User: The target is Gp63 from Bacillota: MNKIEIPFRLPSLNQYINECRKNRYAGANMKKNVEKDIGWYINLLPVYEKPIKLHFIWIEENKRRDLDNVCWAKKFILDSMVKAGKLKDDNRNFVKGFRDDFEYGKSSKVILEIEEIK

The starting antibody Fv, numbered sequentially along each chain (H: heavy, L: light), is: VH: QVQLQQSGPRLVRPSQTLSLTCAISGDSITSTPSILSWIRQSPSRGLEWLGRTLTKVLLPDDYAVSVKSRITVNPDTSRNQFTLQLNSVTPEDTALYYCARAVLEPGGKPRLSGYWGQGTLVTVSS VL: QSALTQPASVSGSPGQSITISCTGTSSDVGIMDFVSWYQQHPDKAPKVLLYEVSTRPSGVSSRFSGSKSGNTASLTISGLQAEDQADYHCSSWNNRNNLVFGGGTKLTVL

Modelled complex:
Amino acid sequence: MNKIEIPFRLPSLNQYINECRKNRYAGANMKKNVEKDIGWYINLLPVYEKPIKLHFIWIEENKRRDLDNVCWAKKFILDSMVKAGKLKDDNRNFVKGFRDDFEYGKSSKVILEIEEIK
Amino acid sequence: QVQLQQSGPRLVRPSQTLSLTCAISGDSITSTPSILSWIRQSPSRGLEWLGRTLTKVLLPDDYAVSVKSRITVNPDTSRNQFTLQLNSVTPEDTALYYCARAVLEPGGKPRLSGYWGQGTLVTVSS
Amino acid sequence: QSALTQPASVSGSPGQSITISCTGTSSDVGIMDFVSWYQQHPDKAPKVLLYEVSTRPSGVSSRFSGSKSGNTASLTISGLQAEDQADYHCSSWNNRNNLVFGGGTKLTVL
Repeated sequence: MNKIEIPFRLPSLNQYINECRKNRYAGANMKKNVEKDIGWYINLLPVYEKPIKLHFIWIEENKRRDLDNVCWAKKFILDSMVKAGKLKDDNRNFVKGFRDDFEYGKSSKVILEIEEIK
Repeated sequence: QVQLQQSGPRLVRPSQTLSLTCAISGDSITSTPSILSWIRQSPSRGLEWLGRTLTKVLLPDDYAVSVKSRITVNPDTSRNQFTLQLNSVTPEDTALYYCARAVLEPGGKPRLSGYWGQGTLVTVSS
Repeated sequence: QSALTQPASVSGSPGQSITISCTGTSSDVGIMDFVSWYQQHPDKAPKVLLYEVSTRPSGVSSRFSGSKSGNTASLTISGLQAEDQADYHCSSWNNRNNLVFGGGTKLTVL
């Protein structure tokens, strides 16, 4: 079991879609900026050579964002893990499953728990 | 200002355990995830990373193959410090020892930075 | 047998610019931007010149600059001065959170 914390709010699906609608570059720019912002935290992870399961605990300051929009941000995390060489690819050969839990707290963050599978 | 202050013996006999402490001031080692490392330098091997531990994460420690069987790096969060223990030392362990911490800078735009201790020359001899 | 490859020596005349390379693997250098450079004069501790590829700590001259392309990071010293004669080391935090070092480069100012 490996565990890290990303201590800030990640963009929702709706925010990403809104950026994509602005022009042909805005969505990609948002993704690049998110990947830069989380880069240190993703780089703390070891290299996973075996398939993994992930548990995301999404901590929100309020209930304003729908849960499916919130947890979509795992795409930024998974893509960043592949880009940083922590995971070879994020397809079903390497990611065997994930779980999302949601909590409320004083500050927005996401806790990531990762387990290698045999 | 973040500072790393090293302490520990400067002379150790062969077969004994070398213990060094790195105390950090100006920031907590648990305020953000930190990489806490020990490095040594000798004329024959240059700069040599020995190992590291991580704070505020649940991830394993890692050590250089050359010392893996003899080394432990431990955080002491209550004292805001971390230690090196190197067992069964020989004269080949004579070196200038450094602690180092890699962390995101607090405040403003996050940037990774490394802070080094002042160095401790440790001689292993009878 | 350093994890990162640096030239063993480099030289230049006062006023010139010189560049020192540091090459590793994708996992040691290419993927991340955690390369640091250090200057070390004889019998002195290493001094950090650059971290995160190109960031200068407070008090380090703007004559020192850094870059990275692919798996190679570079330190450039412009306006070379006699006091720049020293050993130069590169390091990188790799994607396993281990610190890897180059073998060092001796800079001679002619």

Advisor: Every structure and binding outcome here is computed rather than measured.

User: L:Phe34 rests against target Trp40 and Asn43. Would methionine in its place strengthen the grip?

Advisor: No, predicted binding stays roughly level, so the start remains the template. Methionine touches only Trp40, which may suffice for a long, flexible side chain.

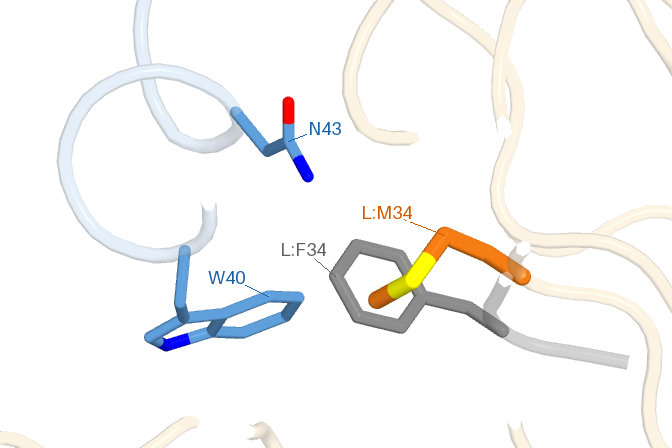
Methionine (orange) in place of L:Phe34 (gray), with target Trp40 and Asn43 (blue). These views use one predicted model apiece and draw its polar contacts as dashes; the text counts only contacts that most of the models share.

User: H:Leu58 hydrogen-bonds to target Lys3, L:Asn95 to Lys86, and L:Asn97 to Asn43 and Leu44. Do tyrosine, glutamate and methionine in their respective places improve binding, or are they a liability?

Advisor: They're a severe predicted liability. No reliable bound structure emerges, so contacts cannot explain the drop.

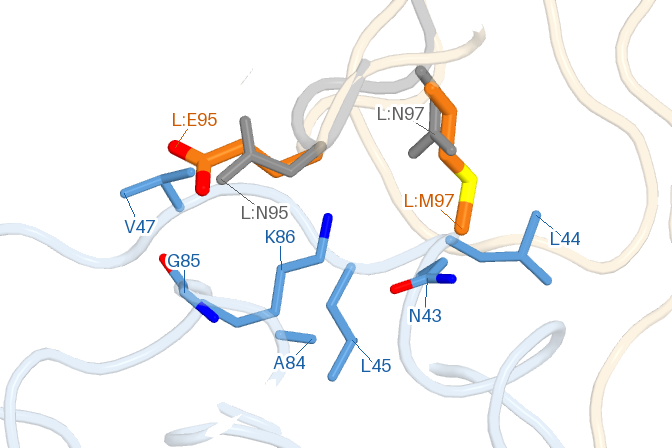
Glutamate at L:95 and methionine at L:97, overlaid on the template's pose near target Asn43, Leu44 and Lys86.

User: H:Leu112 and L:Phe34 touch target Trp40, and L:Ile31 touches Ala84. What's the verdict on isoleucine, leucine and glutamine in their respective places?

Advisor: Unfavorable: weaker predicted binding. The antibody's placement is uncertain, and no single swap can be blamed.

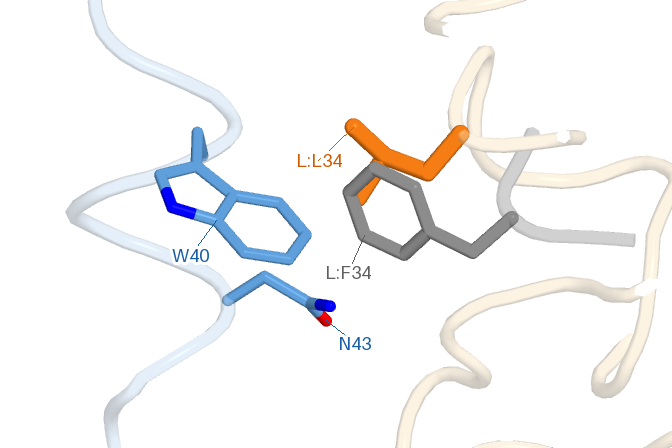
Leucine in place of L:Phe34, with target Trp40 and Asn43.

User: Would threonine in place of H:Val57, which touches target Ile4, plus tyrosines in place of H:Leu112 and L:Ile31, strengthen the grip?

Advisor: Yes, modelled binding strengthens, and this becomes the template. H:Thr57 grazes target Lys3, H:Tyr112 keeps the Trp40 contact, and L:Tyr31 adds a hydrogen bond to Ala84's backbone. That bond may help offset polar contacts lost elsewhere, though the swaps aren't separated.

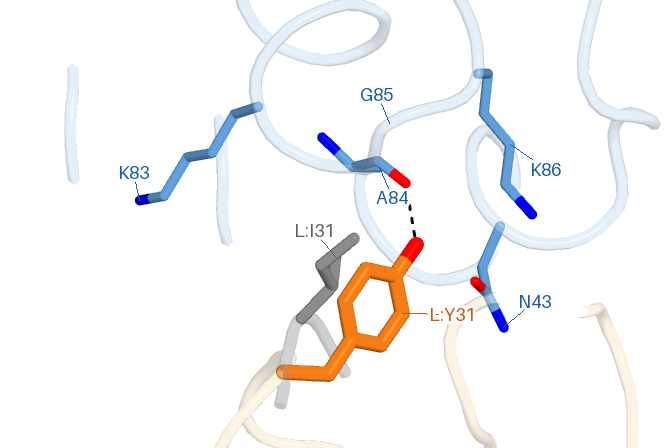
Tyrosine in place of L:Ile31, near target Lys83, Ala84 and Lys86.

User: H:Pro110 touches target Tyr41, L:Tyr31 bonds to Ala84, and L:Phe34 spans Gly39, Trp40 and Asn43. Do leucine, asparagine and leucine in their respective places help or hurt?

Advisor: They hurt predicted binding badly. H:Leu110 shifts to target Trp40, L:Asn31 only brushes Lys83, and L:Leu34 loses Gly39. Removing two aromatic rings plausibly loosens the packing.

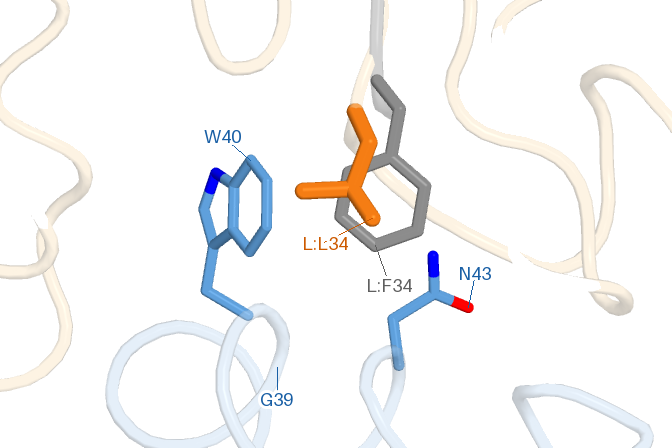
Leucine in place of L:Phe34, with target Gly39, Trp40 and Asn43.

User: What's the verdict on tryptophan in place of H:Tyr112, which lies against target Trp40?

Advisor: Indifferent: no real computed change, so tyrosine stays. Tryptophan meets the same residue, and its larger ring apparently adds little.

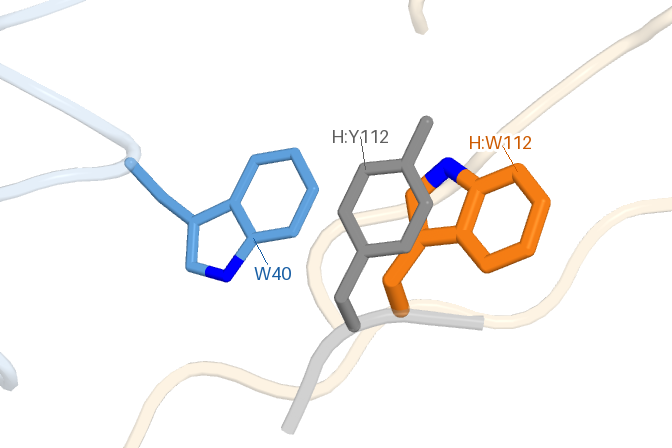
Tryptophan in place of H:Tyr112, beside target Trp40.

User: H:Gly107, in the third heavy-chain binding loop, has no stable target contact. Would proline in its place strengthen the grip?

Advisor: Yes, predicted binding strengthens greatly, making this the template. Proline nestles against target Phe8 and Asp37, while H:Pro106 reaches Phe8 and H:Leu104 gains a backbone hydrogen bond to Tyr41. The ring probably both supplies packing surface and stiffens the loop.

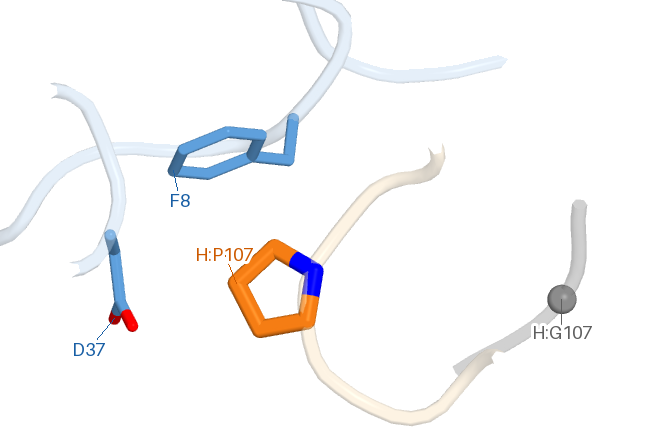
Proline in place of H:Gly107, near target Phe8 and Asp37, with the old binder overlaid on the new pose.

User: H:Ile35 touches target Leu44, H:Arg111 salt-bridges Asp37, and L:Asn97 contacts Asn43 and Leu44. Are phenylalanine, glycine and arginine in their respective places an improvement or a liability?

Advisor: A large predicted liability. H:Phe35 keeps target Leu44, but H:Gly111 loses contact, and L:Arg97 brings positive charge near Lys86. The missing salt bridge and the repulsion could both contribute.

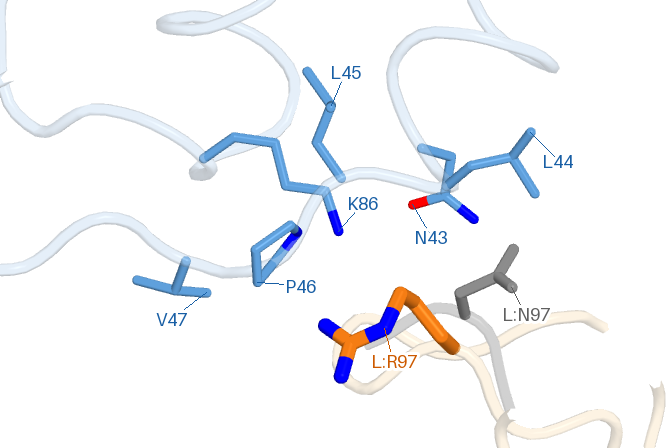
Arginine in place of L:Asn97, near target Asn43, Leu44, Pro46 and Lys86.

User: What's the verdict on valine alone in place of L:Phe34, which covers target Gly39, Trp40 and Asn43?

Advisor: Unfavorable: much weaker modelled binding. Valine retains only Trp40, and L:Glu52 loses its hydrogen bond to that residue. Short, branched valine likely cannot fill the space along this helix as phenylalanine or methionine can.

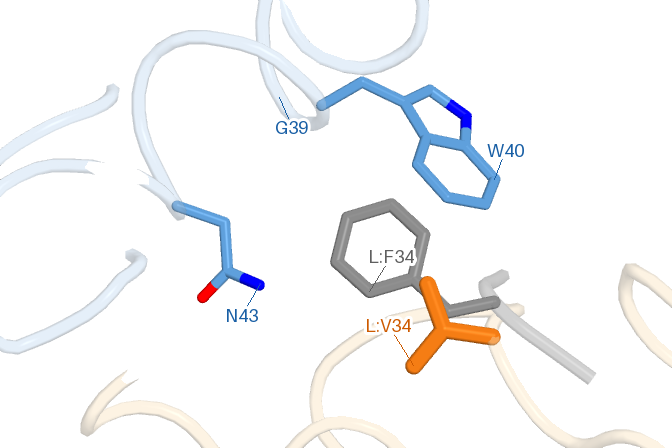
Valine in place of L:Phe34, with target Gly39, Trp40 and Asn43.

User: H:Pro33 touches target Tyr41, H:Gly114 has no lasting contact, and L:Met32 touches Gly39 and Ala84. Would isoleucine, glutamate and arginine in their respective places tighten the grip?

Advisor: Yes, computed binding strengthens, and all three join the template. H:Ile33 spans target Ile4 and Tyr41, L:Arg32 keeps Ala84, and H:Glu114 stays unengaged. The second heavy-chain loop also gains packing against target Ile4, Leu45 and Pro46. Broader hydrophobic contact may outweigh lost hydrogen bonds to Tyr41, but no swap earns individual credit.

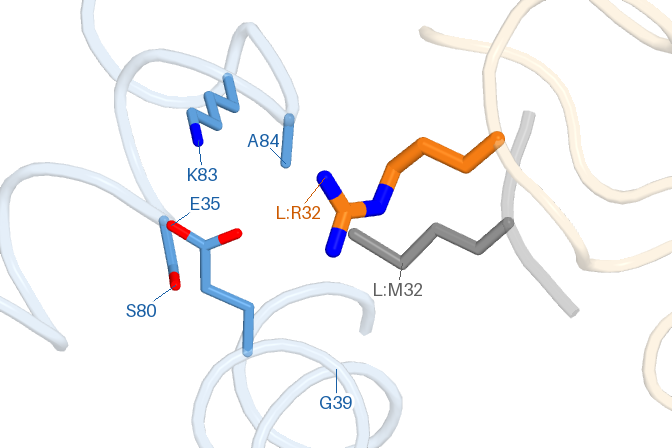
Arginine in place of L:Met32, near target Glu35, Gly39 and Ala84.

User: H:Leu58 leans on target Lys3, and their backbones hydrogen-bond. Does serine in its place improve binding, or is it a liability?

Advisor: Neither; it's predicted neutral, and leucine stays. Serine keeps that bond and adds others to the backbone of target Met1 and Lys3, perhaps compensating for lost packing.

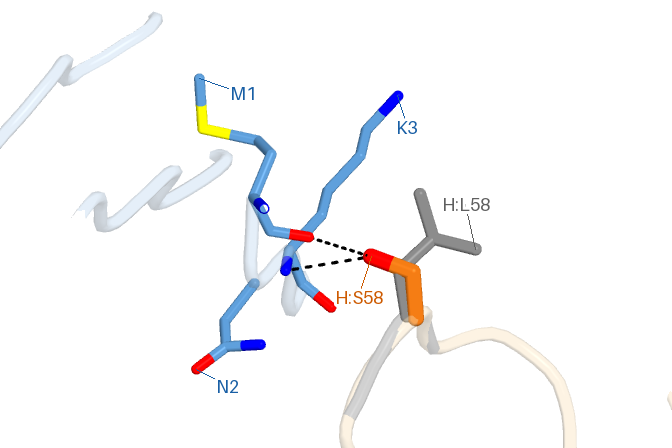
Serine in place of H:Leu58, with target Met1, Asn2 and Lys3.

User: H:Ile33 touches target Ile4 and Tyr41, H:Pro107 meets Phe8 and Asp37, and L:Phe34 covers the Trp40 patch. What's the verdict on tyrosine, asparagine and aspartate in their respective places?

Advisor: Unfavorable: far weaker predicted binding. H:Tyr33 bonds to target Glu5's backbone, but H:Asn107 merely skims Pro7 and L:Asp34 hardly reaches Asn43. Small polar side chains probably leave the target's aromatic rings poorly covered.

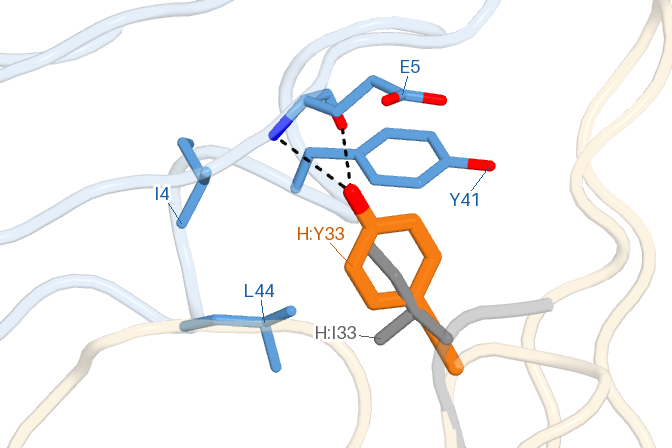
Tyrosine in place of H:Ile33, near target Ile4, Glu5 and Tyr41.

User: L:Arg96 has no persistent target contact in this template. Would glutamine in its place strengthen the grip?

Advisor: No, expected binding stays about where it is, and arginine remains. Glutamine finds no partner either, which likely explains the indifference.

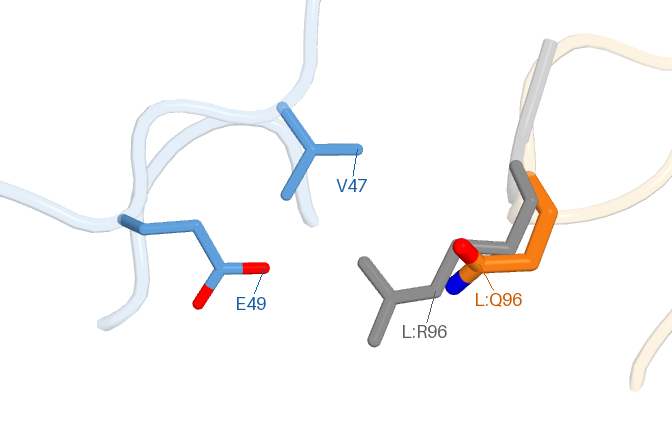
Glutamine in place of L:Arg96, with target Val47 and Glu49.

User: H:Glu105 grazes target Tyr41, H:Pro107 meets Phe8 and Asp37, and L:Tyr31 bonds to Ala84. Do leucine, lysine and aspartate in their respective places help or hurt?

Advisor: Neither; predicted binding is similar, so the template stands. H:Leu105 makes a backbone hydrogen bond to target Tyr41, H:Lys107 keeps both contacts and salt-bridges Asp37, and L:Asp31 disengages. Gains and losses may cancel.

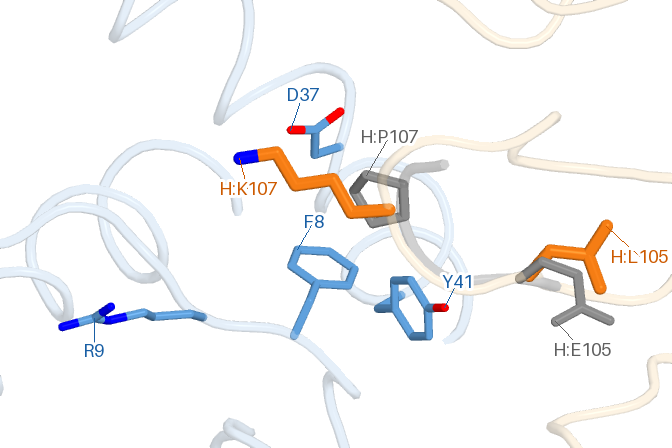
Leucine at H:105 and lysine at H:107, near target Phe8, Asp37 and Tyr41.

User: Which variant comes out best overall?

Advisor: The one carrying H:Ile33, H:Thr57, H:Pro107, H:Tyr112, H:Glu114, L:Tyr31 and L:Arg32. It is predicted to bind far better than the start, with a confidently modelled interface.

Its sequence is: VH: QVQLQQSGPRLVRPSQTLSLTCAISGDSITSTISILSWIRQSPSRGLEWLGRTLTKTLLPDDYAVSVKSRITVNPDTSRNQFTLQLNSVTPEDTALYYCARAVLEPPGKPRYSEYWGQGTLVTVSS VL: QSALTQPASVSGSPGQSITISCTGTSSDVGYRDFVSWYQQHPDKAPKVLLYEVSTRPSGVSSRFSGSKSGNTASLTISGLQAEDQADYHCSSWNNRNNLVFGGGTKLTVL

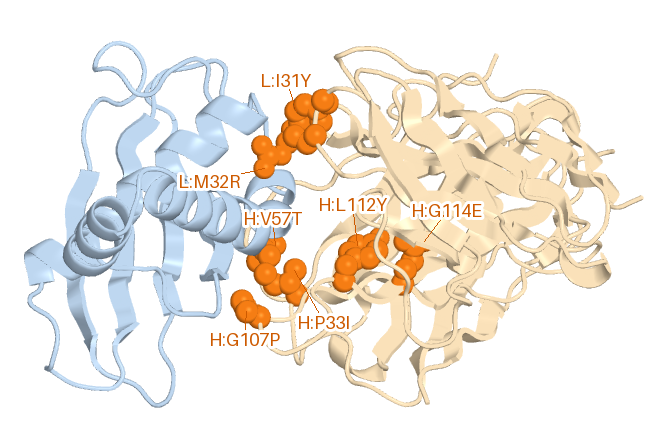
The whole final complex, with the target pale blue, the binder pale orange and changed side chains as orange spheres.

User: What does this target want from a binder?

Advisor: The predictions favor hydrophobic cover for the target helix bearing Trp40, Tyr41 and Leu44. Position L:34 suits phenylalanine or methionine, and H:112 accepts tyrosine or tryptophan. Proline at H:107, against target Phe8 and Asp37, gives the clearest single gain.

With less certainty, because the evidence comes from combined swaps, they favor isoleucine at H:33 bridging target Ile4 and Tyr41, tyrosine at L:31 reaching Ala84, arginine at H:111 pairing with Asp37, and a neutral hydrogen-bonding residue at L:97. Positions H:58 and L:96 look more tolerant.

They argue against valine at L:34 and, more tentatively, against small polar residues there or at H:107, losing the salt bridge to target Asp37, and placing positive charge beside target Lys86.